# Substitutions in a minibinder against mouse TRAF-interacting protein with FHA domain-containing protein B

The target was TRAF-interacting protein with FHA domain-containing protein B from *Mus musculus*.

Target sequence: MERPLTVLQVSLYHPTQGPVAFAHVPQQLQHDASRLLVGRGQNTHLQLQLPQLSRYHLSLEPYLEKGSSLLAFCLKVLTRKSCVWVNGLPLRYLEQVPLGTINRISFSGIQMLVRKEGGASLETFVCYFHLSPSPLIYRPKAQETDE

Starting minibinder sequence: QKRYLSEEEIEKAIKQLLEEAYKGIIDAPSFAFMFIQLLFENPEKVKELGVKLMKEFAKKKGISEKEVEKAIKELLKLYEKYKKEF

A model of the two together, with the target as the first chain:
């Protein structure tokens, strides 16, 4: 049976240092259902070239929720240096938060928008990385706030 | 997962953003982006609370009232621009 893969669509932006910061970002990465390390370090899965980043800055950690047939993700902060912002909330060292369908993540001036898509694959997931030429503004659905 | 930040969460976020910008952890464009993202989530509370907190922070750090009012004006102008684009 061919199951649709679990997909993370990852958009990246930095207002001034994007070309340098994202020089090692691949177009895509298929990963087993283990944690995905993000940071300045050469042994990370998503390597970002900003000197302010820790070698291991944060991780995206897949898990299976009880009663769910879908792979879920949480973000865990690994840096001691600064906050990692998830959906407007500042997280500090070792704090973690479950990710929803659309997640606005910011750290050290990097904007990262993570959209979870796809199907029921549980053993692997794939990340597609997109380098944005403009800020990653995500406007919440405004139907309830319009008239 | 929360859809909207509470007033207490917004206050904490703005205070933390101001500290990070002051310490140089984030640059001015990054501060502006994050503040504007809060504005998209709750424009009336963030306008009121953000202006208040920016002015209070400026007083504590010895930043002139003219400088903080200019920064507030530029932020709100950029927010109106982004409303048209997004």

All structures and binding effects reported here were computed rather than measured.

## Design 1: Glu48Lys

The prediction for the binder substitution Glu48Lys was stronger binding. Position 48, in helix 3, made no steady contact with the target as either glutamate or lysine. The charge reversal may have altered the binder's own electrostatics, but the contacts did not explain the gain. This design became the template, the best sequence so far and the basis for subsequent substitution.

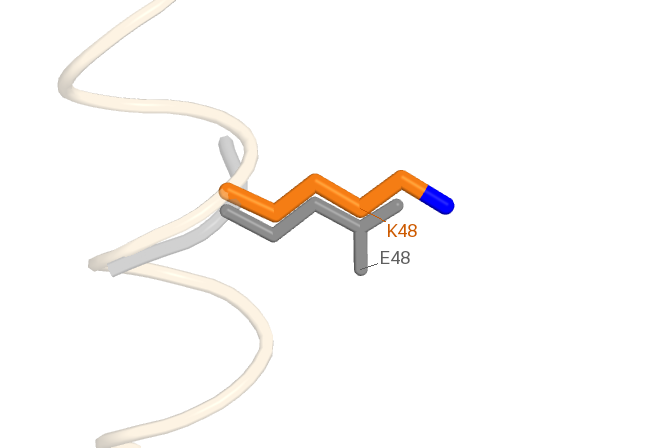
Glu48Lys, with the old side chain in gray and the new in orange; target residues, otherwise blue, are too distant to be drawn. These views use one predicted model apiece and draw its polar contacts as dashes; some don't hold up in repeat predictions, and the text doesn't count them.

## Design 2: Gln37Asp

Owing to Gln37Asp, the modelled complex weakened. The glutamine in helix 2 had rested against target Arg104 and hydrogen-bonded to the backbone of target Tyr138. Aspartate formed a salt bridge with the arginine but lost the backbone bond, suggesting that charge pairing could not compensate for the longer, neutral amide. The template kept Gln37.

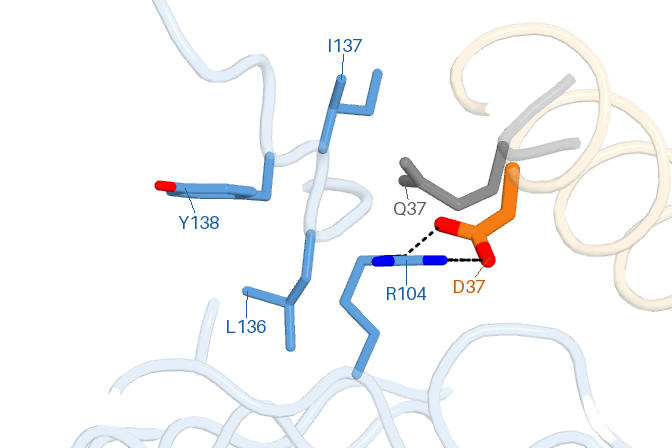
Gln37Asp with target Arg104, Leu136, Ile137 and Tyr138.

## Design 3: Ile25Lys

Ile25Lys represented a gain for predicted binding. In this binder loop, isoleucine had only grazed target Gln52 and Ser108, and lysine lay just as lightly against target Lys81. Elsewhere, binder Glu20 gained contact with target Cys83, while binder Phe33 left target Pro135. A polar side chain may have better suited a position so little covered by the target. Lys25 joined Lys48 in the template.

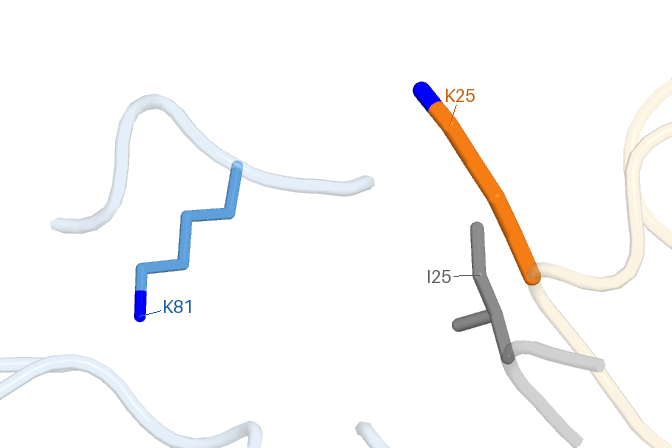
Ile25Lys beside target Lys81.

## Design 4: Phe33Asn

For Phe33Asn, the computed result was essentially unchanged binding. The phenylalanine in helix 2 had lain against target Gln111, Leu136 and Ile137, whereas asparagine made only glancing contacts. Binder Glu20, Glu41 and Phe86 gained packing with target Trp85, Pro140 and Pro135, respectively, which may have offset removal of the ring. The substitution was not carried forward.

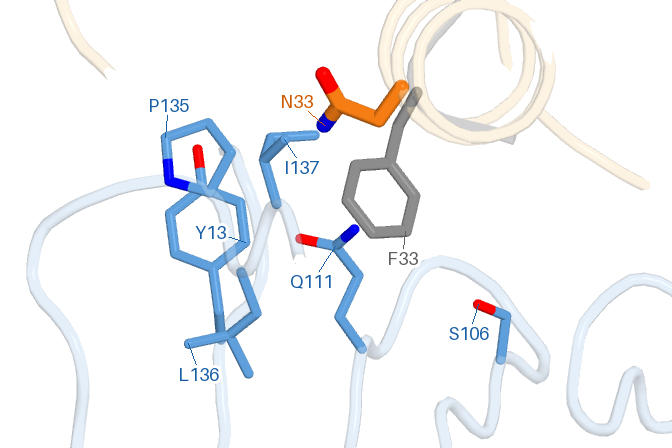
Phe33Asn with target Tyr13, Ser106, Gln111, Pro135, Leu136 and Ile137.

## Design 5: Ala13Tyr

With Ala13Tyr, the predicted complex weakened greatly. The alanine in helix 1 had scarcely reached target Trp85 and Gly88, and tyrosine packed against both. However, binder Leu5 and Glu9 lost target Leu89, and binder Gln16 lost target Cys83. The bulky ring probably disturbed the seating of the helix, and alanine was retained.

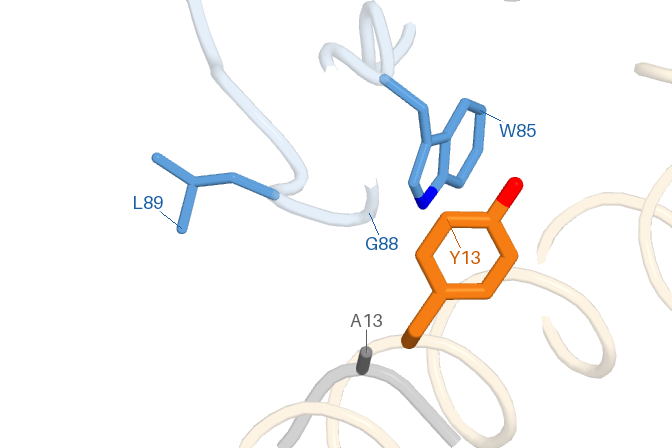
Ala13Tyr with target Trp85, Gly88 and Leu89.

## Design 6: Gln16Glu

Gln16Glu amounted to a loss for modelled binding. At this helix 1 position, both side chains lay against target Cys83, Trp85 and Pro90, and the hydrogen bond to target Arg92 became a salt bridge. Binder Glu20 also paired with that arginine, but binder Leu5 and Glu9 lost target Leu89. Partly burying a carboxylate against a largely nonpolar patch may have cost more than the ion pairs returned. The template was unchanged.

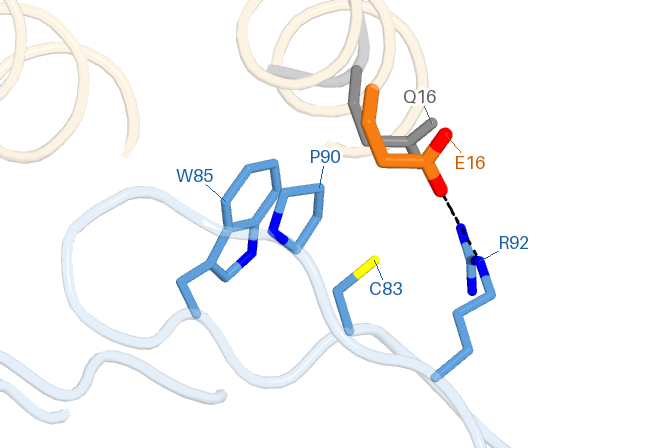
Gln16Glu with target Cys83, Trp85, Pro90 and Arg92.

## Design 7: Gln37Trp

The prediction for Gln37Trp was reduced binding. Tryptophan spread across target Arg104, Ile105, Gln111 and Leu136 and hydrogen-bonded to the Leu136 backbone, but glutamine's bond to target Tyr138 disappeared. Binder Phe33 lost target Gln111 and Leu136, and binder Lys83 lost its backbone hydrogen bond to target Arg139. The indole appeared to compete for surface the binder already used, and it was not adopted.

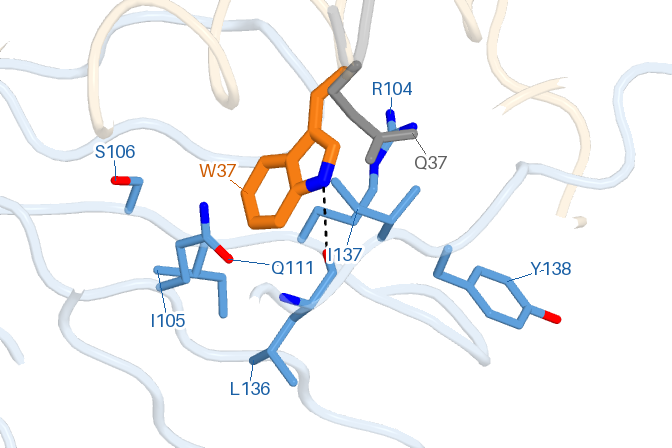
Gln37Trp among target residues including Arg104, Ile105, Gln111, Leu136 and Tyr138.

## Design 8: Met34Thr

As a result of Met34Thr, the computed complex weakened. Methionine had extended from helix 2 onto target Trp85 and Ser106. Threonine still met the tryptophan and hydrogen-bonded to the serine, while binder Ser30 gained a bond to the backbone of target Gly109. A short, β-branched residue probably filled the space less well and may have been less favorable in the helix. Met34 was kept.

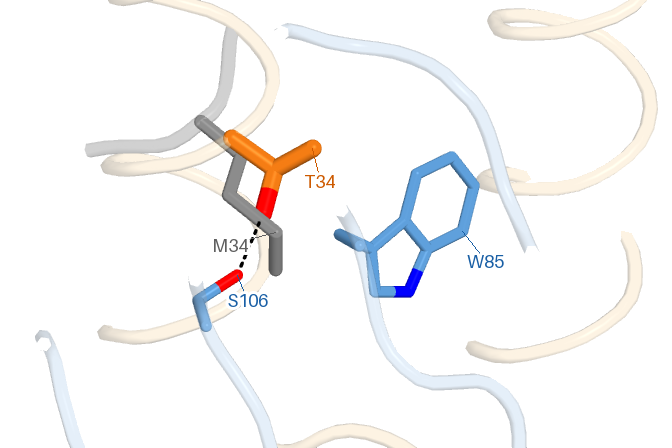
Met34Thr with target Trp85 and Ser106.

## Design 9: Gln1Met

Gln1Met counted as a loss for predicted binding. The binder's N-terminal glutamine had no persistent partner, whereas methionine settled against target Asn87, Val97, Pro98 and Leu99, and binder Arg3 formed a salt bridge with target Glu144. These added contacts did not account for the decline. The template stayed as it was.

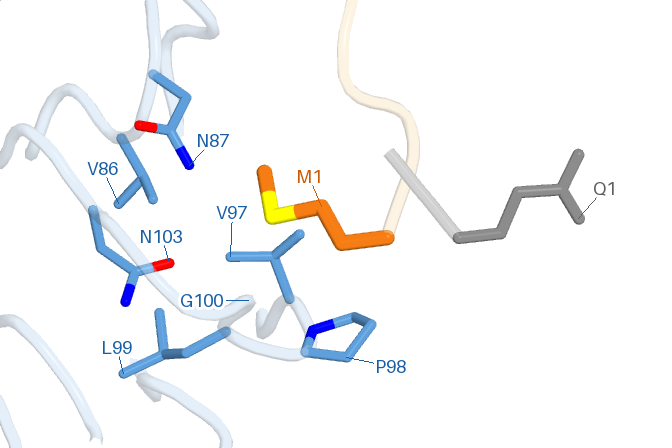
Gln1Met, with the old binder laid onto the new pose, near target residues including Asn87, Val97, Pro98 and Leu99.

## Design 10: Tyr4Lys

For Tyr4Lys, predicted binding was about level. Neither residue engaged the target steadily from the binder's N-terminal loop. Binder Lys2 gained a salt bridge with target Asp146, while binder Gln16 lost its hydrogen bond to target Arg92, changes that may have balanced. Tyr4 remained in the template.

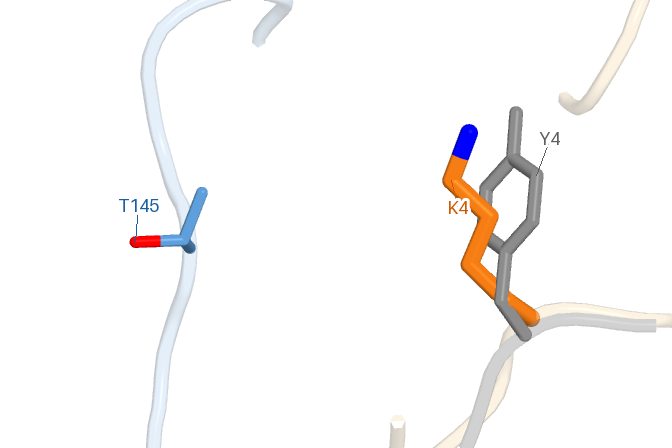
Tyr4Lys near target Thr145.

## Design 11: Ile10Leu

Owing to Ile10Leu, the modelled complex strengthened. Neither isomer made lasting contact with the target from helix 1, although binder Phe33 regained target Pro135. Leucine generally suits helices better than β-branched isoleucine, so the benefit may have arisen within the binder's own fold. Leu10 was carried forward with Lys25 and Lys48.

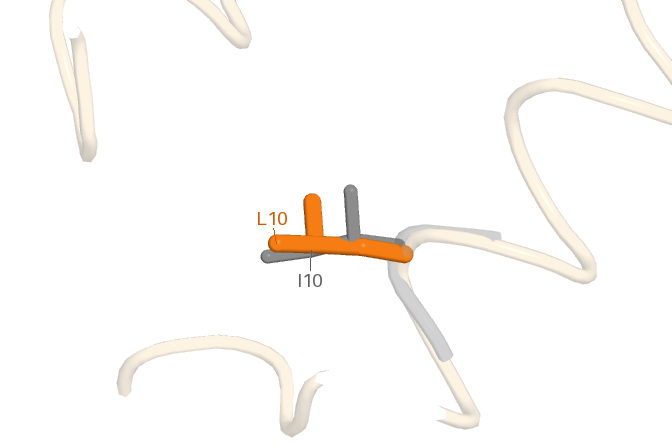
Ile10Leu, with no target residue close enough to be drawn.

## Design 12: Gln16Glu

On the Leu10 template, Gln16Glu was again a loss for computed binding. Glutamate preserved glutamine's packing with target Cys83, Trp85 and Pro90 and added a salt bridge to target Arg92. This time binder Phe33 lost target Gln111, Leu136 and Ile137. The same outcome alongside different distant losses pointed to the charge itself as the likely liability. Gln16 was retained.

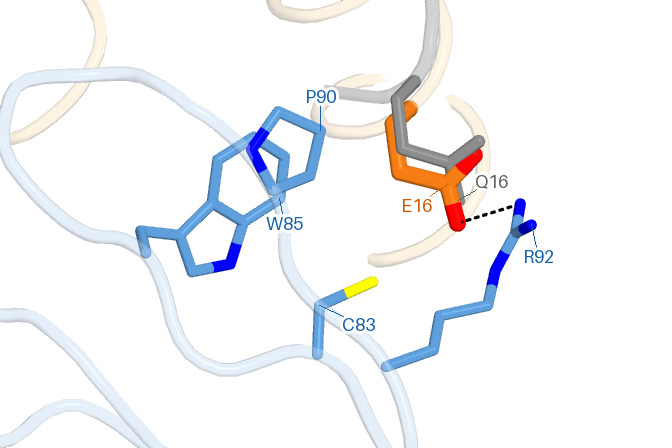
Gln16Glu beside target Cys83, Trp85, Pro90 and Arg92.

## Design 13: Gln16Phe

The prediction for Gln16Phe was weaker binding. Phenylalanine covered the same patch as glutamine and also leaned on target Arg92. However, binder Glu9, Glu20 and Phe33 lost target Leu89, Cys83 and Pro135, respectively. The rigid ring may have fitted only at the expense of other contacts, and the template was left unaltered.

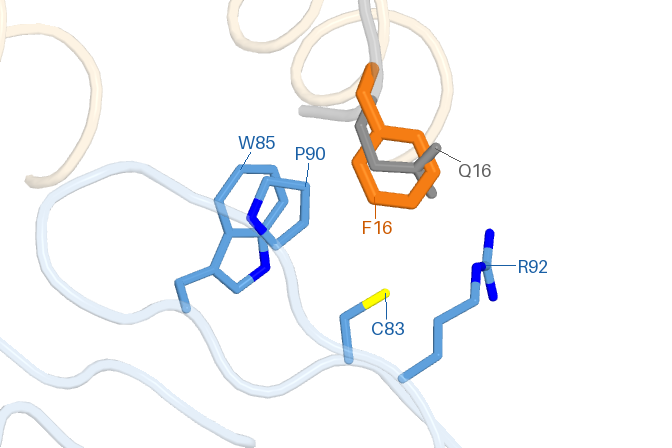
Gln16Phe with target Cys83, Trp85, Pro90 and Arg92.

## Design 14: Gln37Asn

With Gln37Asn, the modelled complex weakened sharply. Asparagine kept both the contact with target Arg104 and the hydrogen bond to the backbone of target Tyr138. It lacked the packing against Tyr138 that glutamine made in this template, and binder Phe33 lost target Pro135. The hydrogen bond alone thus seemed insufficient, with glutamine's extra methylene probably needed for a comfortable fit. Gln37 stayed.

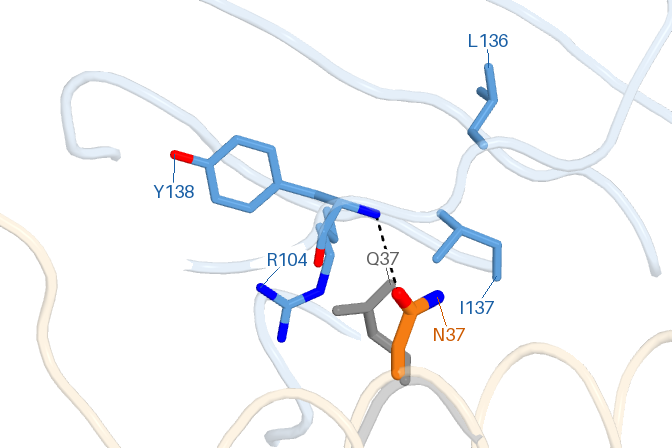
Gln37Asn with target Arg104, Leu136, Ile137 and Tyr138.

## Design 15: Leu17Phe

Leu17Phe represented a large loss for predicted binding. Both residues met target Trp85 from helix 1, but with phenylalanine in place, binder Phe33 came away from target Gln111, Leu136 and Ile137. Added bulk against the tryptophan may have shifted the binder enough to loosen helix 2. The template kept leucine.

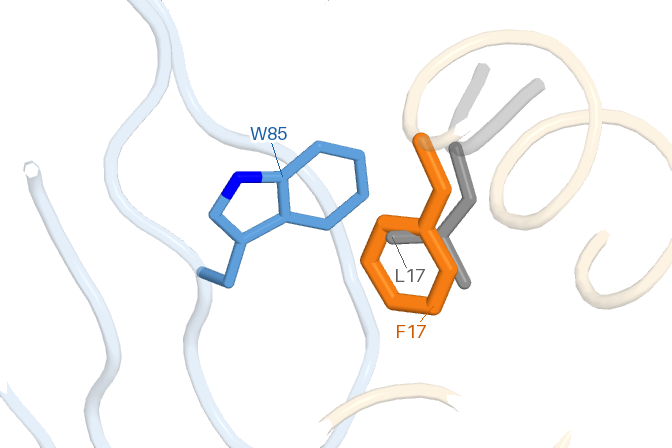
Leu17Phe beside target Trp85.

## Design 16: Gln16Met

For Gln16Met, computed binding was roughly unchanged. Methionine reproduced glutamine's packing with target Cys83, Trp85 and Pro90. Binder Ile26 gained target Trp85, while binder Glu20 lost target Cys83. Together with the glutamate and phenylalanine results, this suggested a preference for an uncharged, flexible, unbranched side chain. Methionine was not carried forward.

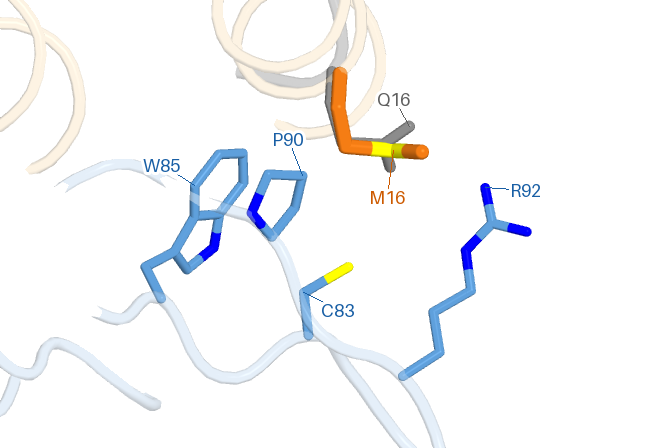
Gln16Met with target Cys83, Trp85, Pro90 and Arg92.

## Design 17: Gln37Glu

Owing to Gln37Glu, the predicted complex became much weaker. Glutamate formed a salt bridge with target Arg104 but lost both the packing and the hydrogen bond with target Tyr138. Binder Gln16 and Leu17 also left target Trp85, and binder Phe33 left target Ile137. Glutamate matches glutamine in length but is charged and lacks its hydrogen-bond donor, so reach alone appeared insufficient. The template was unchanged.

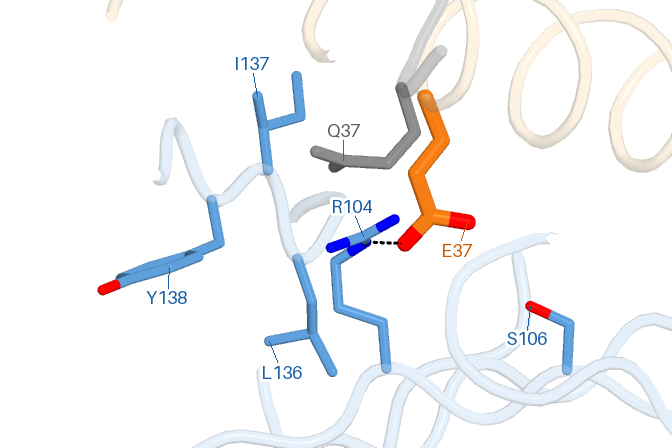
Gln37Glu with target Arg104, Ser106, Leu136, Ile137 and Tyr138.

## Design 18: Gln37Asp

On the Leu10 template, Gln37Asp amounted to a large loss for modelled binding. Aspartate again gave up target Tyr138 for a salt bridge with target Arg104. Binder Glu41 now lost its own bridge to that arginine, and binder Glu9 lost target Leu89. The new ion pair may merely have displaced an existing one, and it was not adopted.

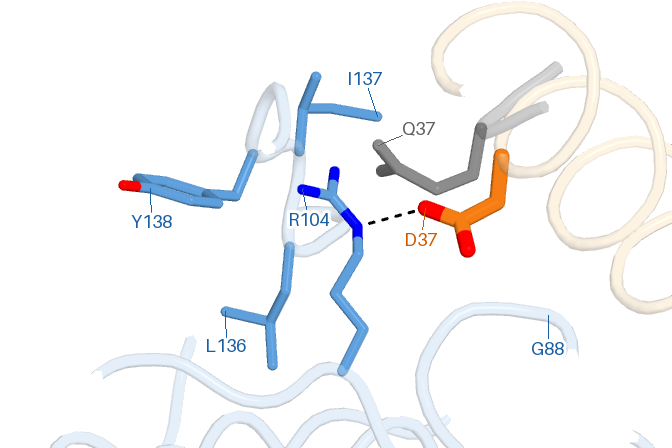
Gln37Asp with target Gly88, Arg104, Leu136, Ile137 and Tyr138.

## Design 19: Ser30Asn

The prediction for Ser30Asn was little change in binding. Serine and asparagine alike only brushed target Gly109 from helix 2, consistent with a peripheral position. Binder Gln1 gained hydrogen bonds to the backbone of target Gly100 and Thr101 without evident benefit. Ser30 was retained.

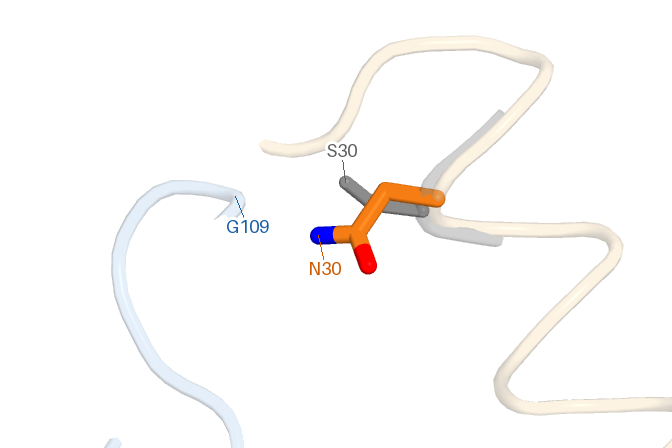
Ser30Asn near target Gly109.

## The final design: Ile10Leu/Ile25Lys/Glu48Lys

The best design overall was design 11, carrying Ile10Leu/Ile25Lys/Glu48Lys. Its predicted binding was far better than that of the starting minibinder, and its interface was modelled with moderate confidence. In the final model, binder Lys25 hydrogen-bonded to the backbone of target Lys81.

Final sequence: QKRYLSEEELEKAIKQLLEEAYKGKIDAPSFAFMFIQLLFENPEKVKKLGVKLMKEFAKKKGISEKEVEKAIKELLKLYEKYKKEF

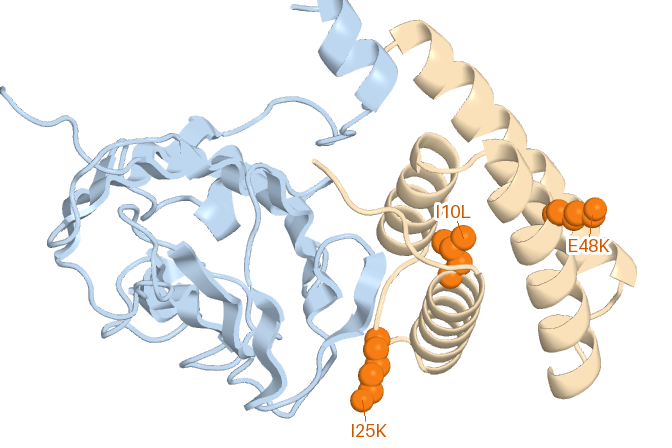
The final complex, with the target in pale blue, the binder in pale orange and the Ile10Leu/Ile25Lys/Glu48Lys side chains as orange spheres.

## What the predictions favored for this target

One part of the interface centered on target Trp85 and the nearby Cys83, Gly88, Leu89 and Pro90, which were engaged by binder Leu5, Glu9, Gln16, Leu17, Glu20 and Met34. Here the predictions favored a small residue at binder position 13, a flexible, uncharged glutamine or methionine at 16, leucine over phenylalanine at 17, and the long, nonpolar methionine over threonine at 34.

The other part comprised target Arg104, Gln111 and the loop from Pro135 to Arg139. Binder position 37 appeared to need both the length and the neutral amide of glutamine, since every replacement lowered predicted binding. Binder Glu41 supplied the salt bridge to target Arg104, and binder Lys83 made a backbone hydrogen bond to target Arg139. The binder's aromatic Phe33, Phe40, Tyr82 and Phe86 gathered around target Ile137, although only position 33 was varied, and it tolerated asparagine.

The predictions disfavored acids at binder positions 16 and 37, despite the neighboring target arginines, and the aromatic residues tried at 13, 16, 17 and 37. Extra contacts from the binder's N-terminus were no guide to improvement. What they favored was preserving the central contacts while adjusting positions at or beyond the edge of the interface, with leucine at 10 and lysine at 25 and 48.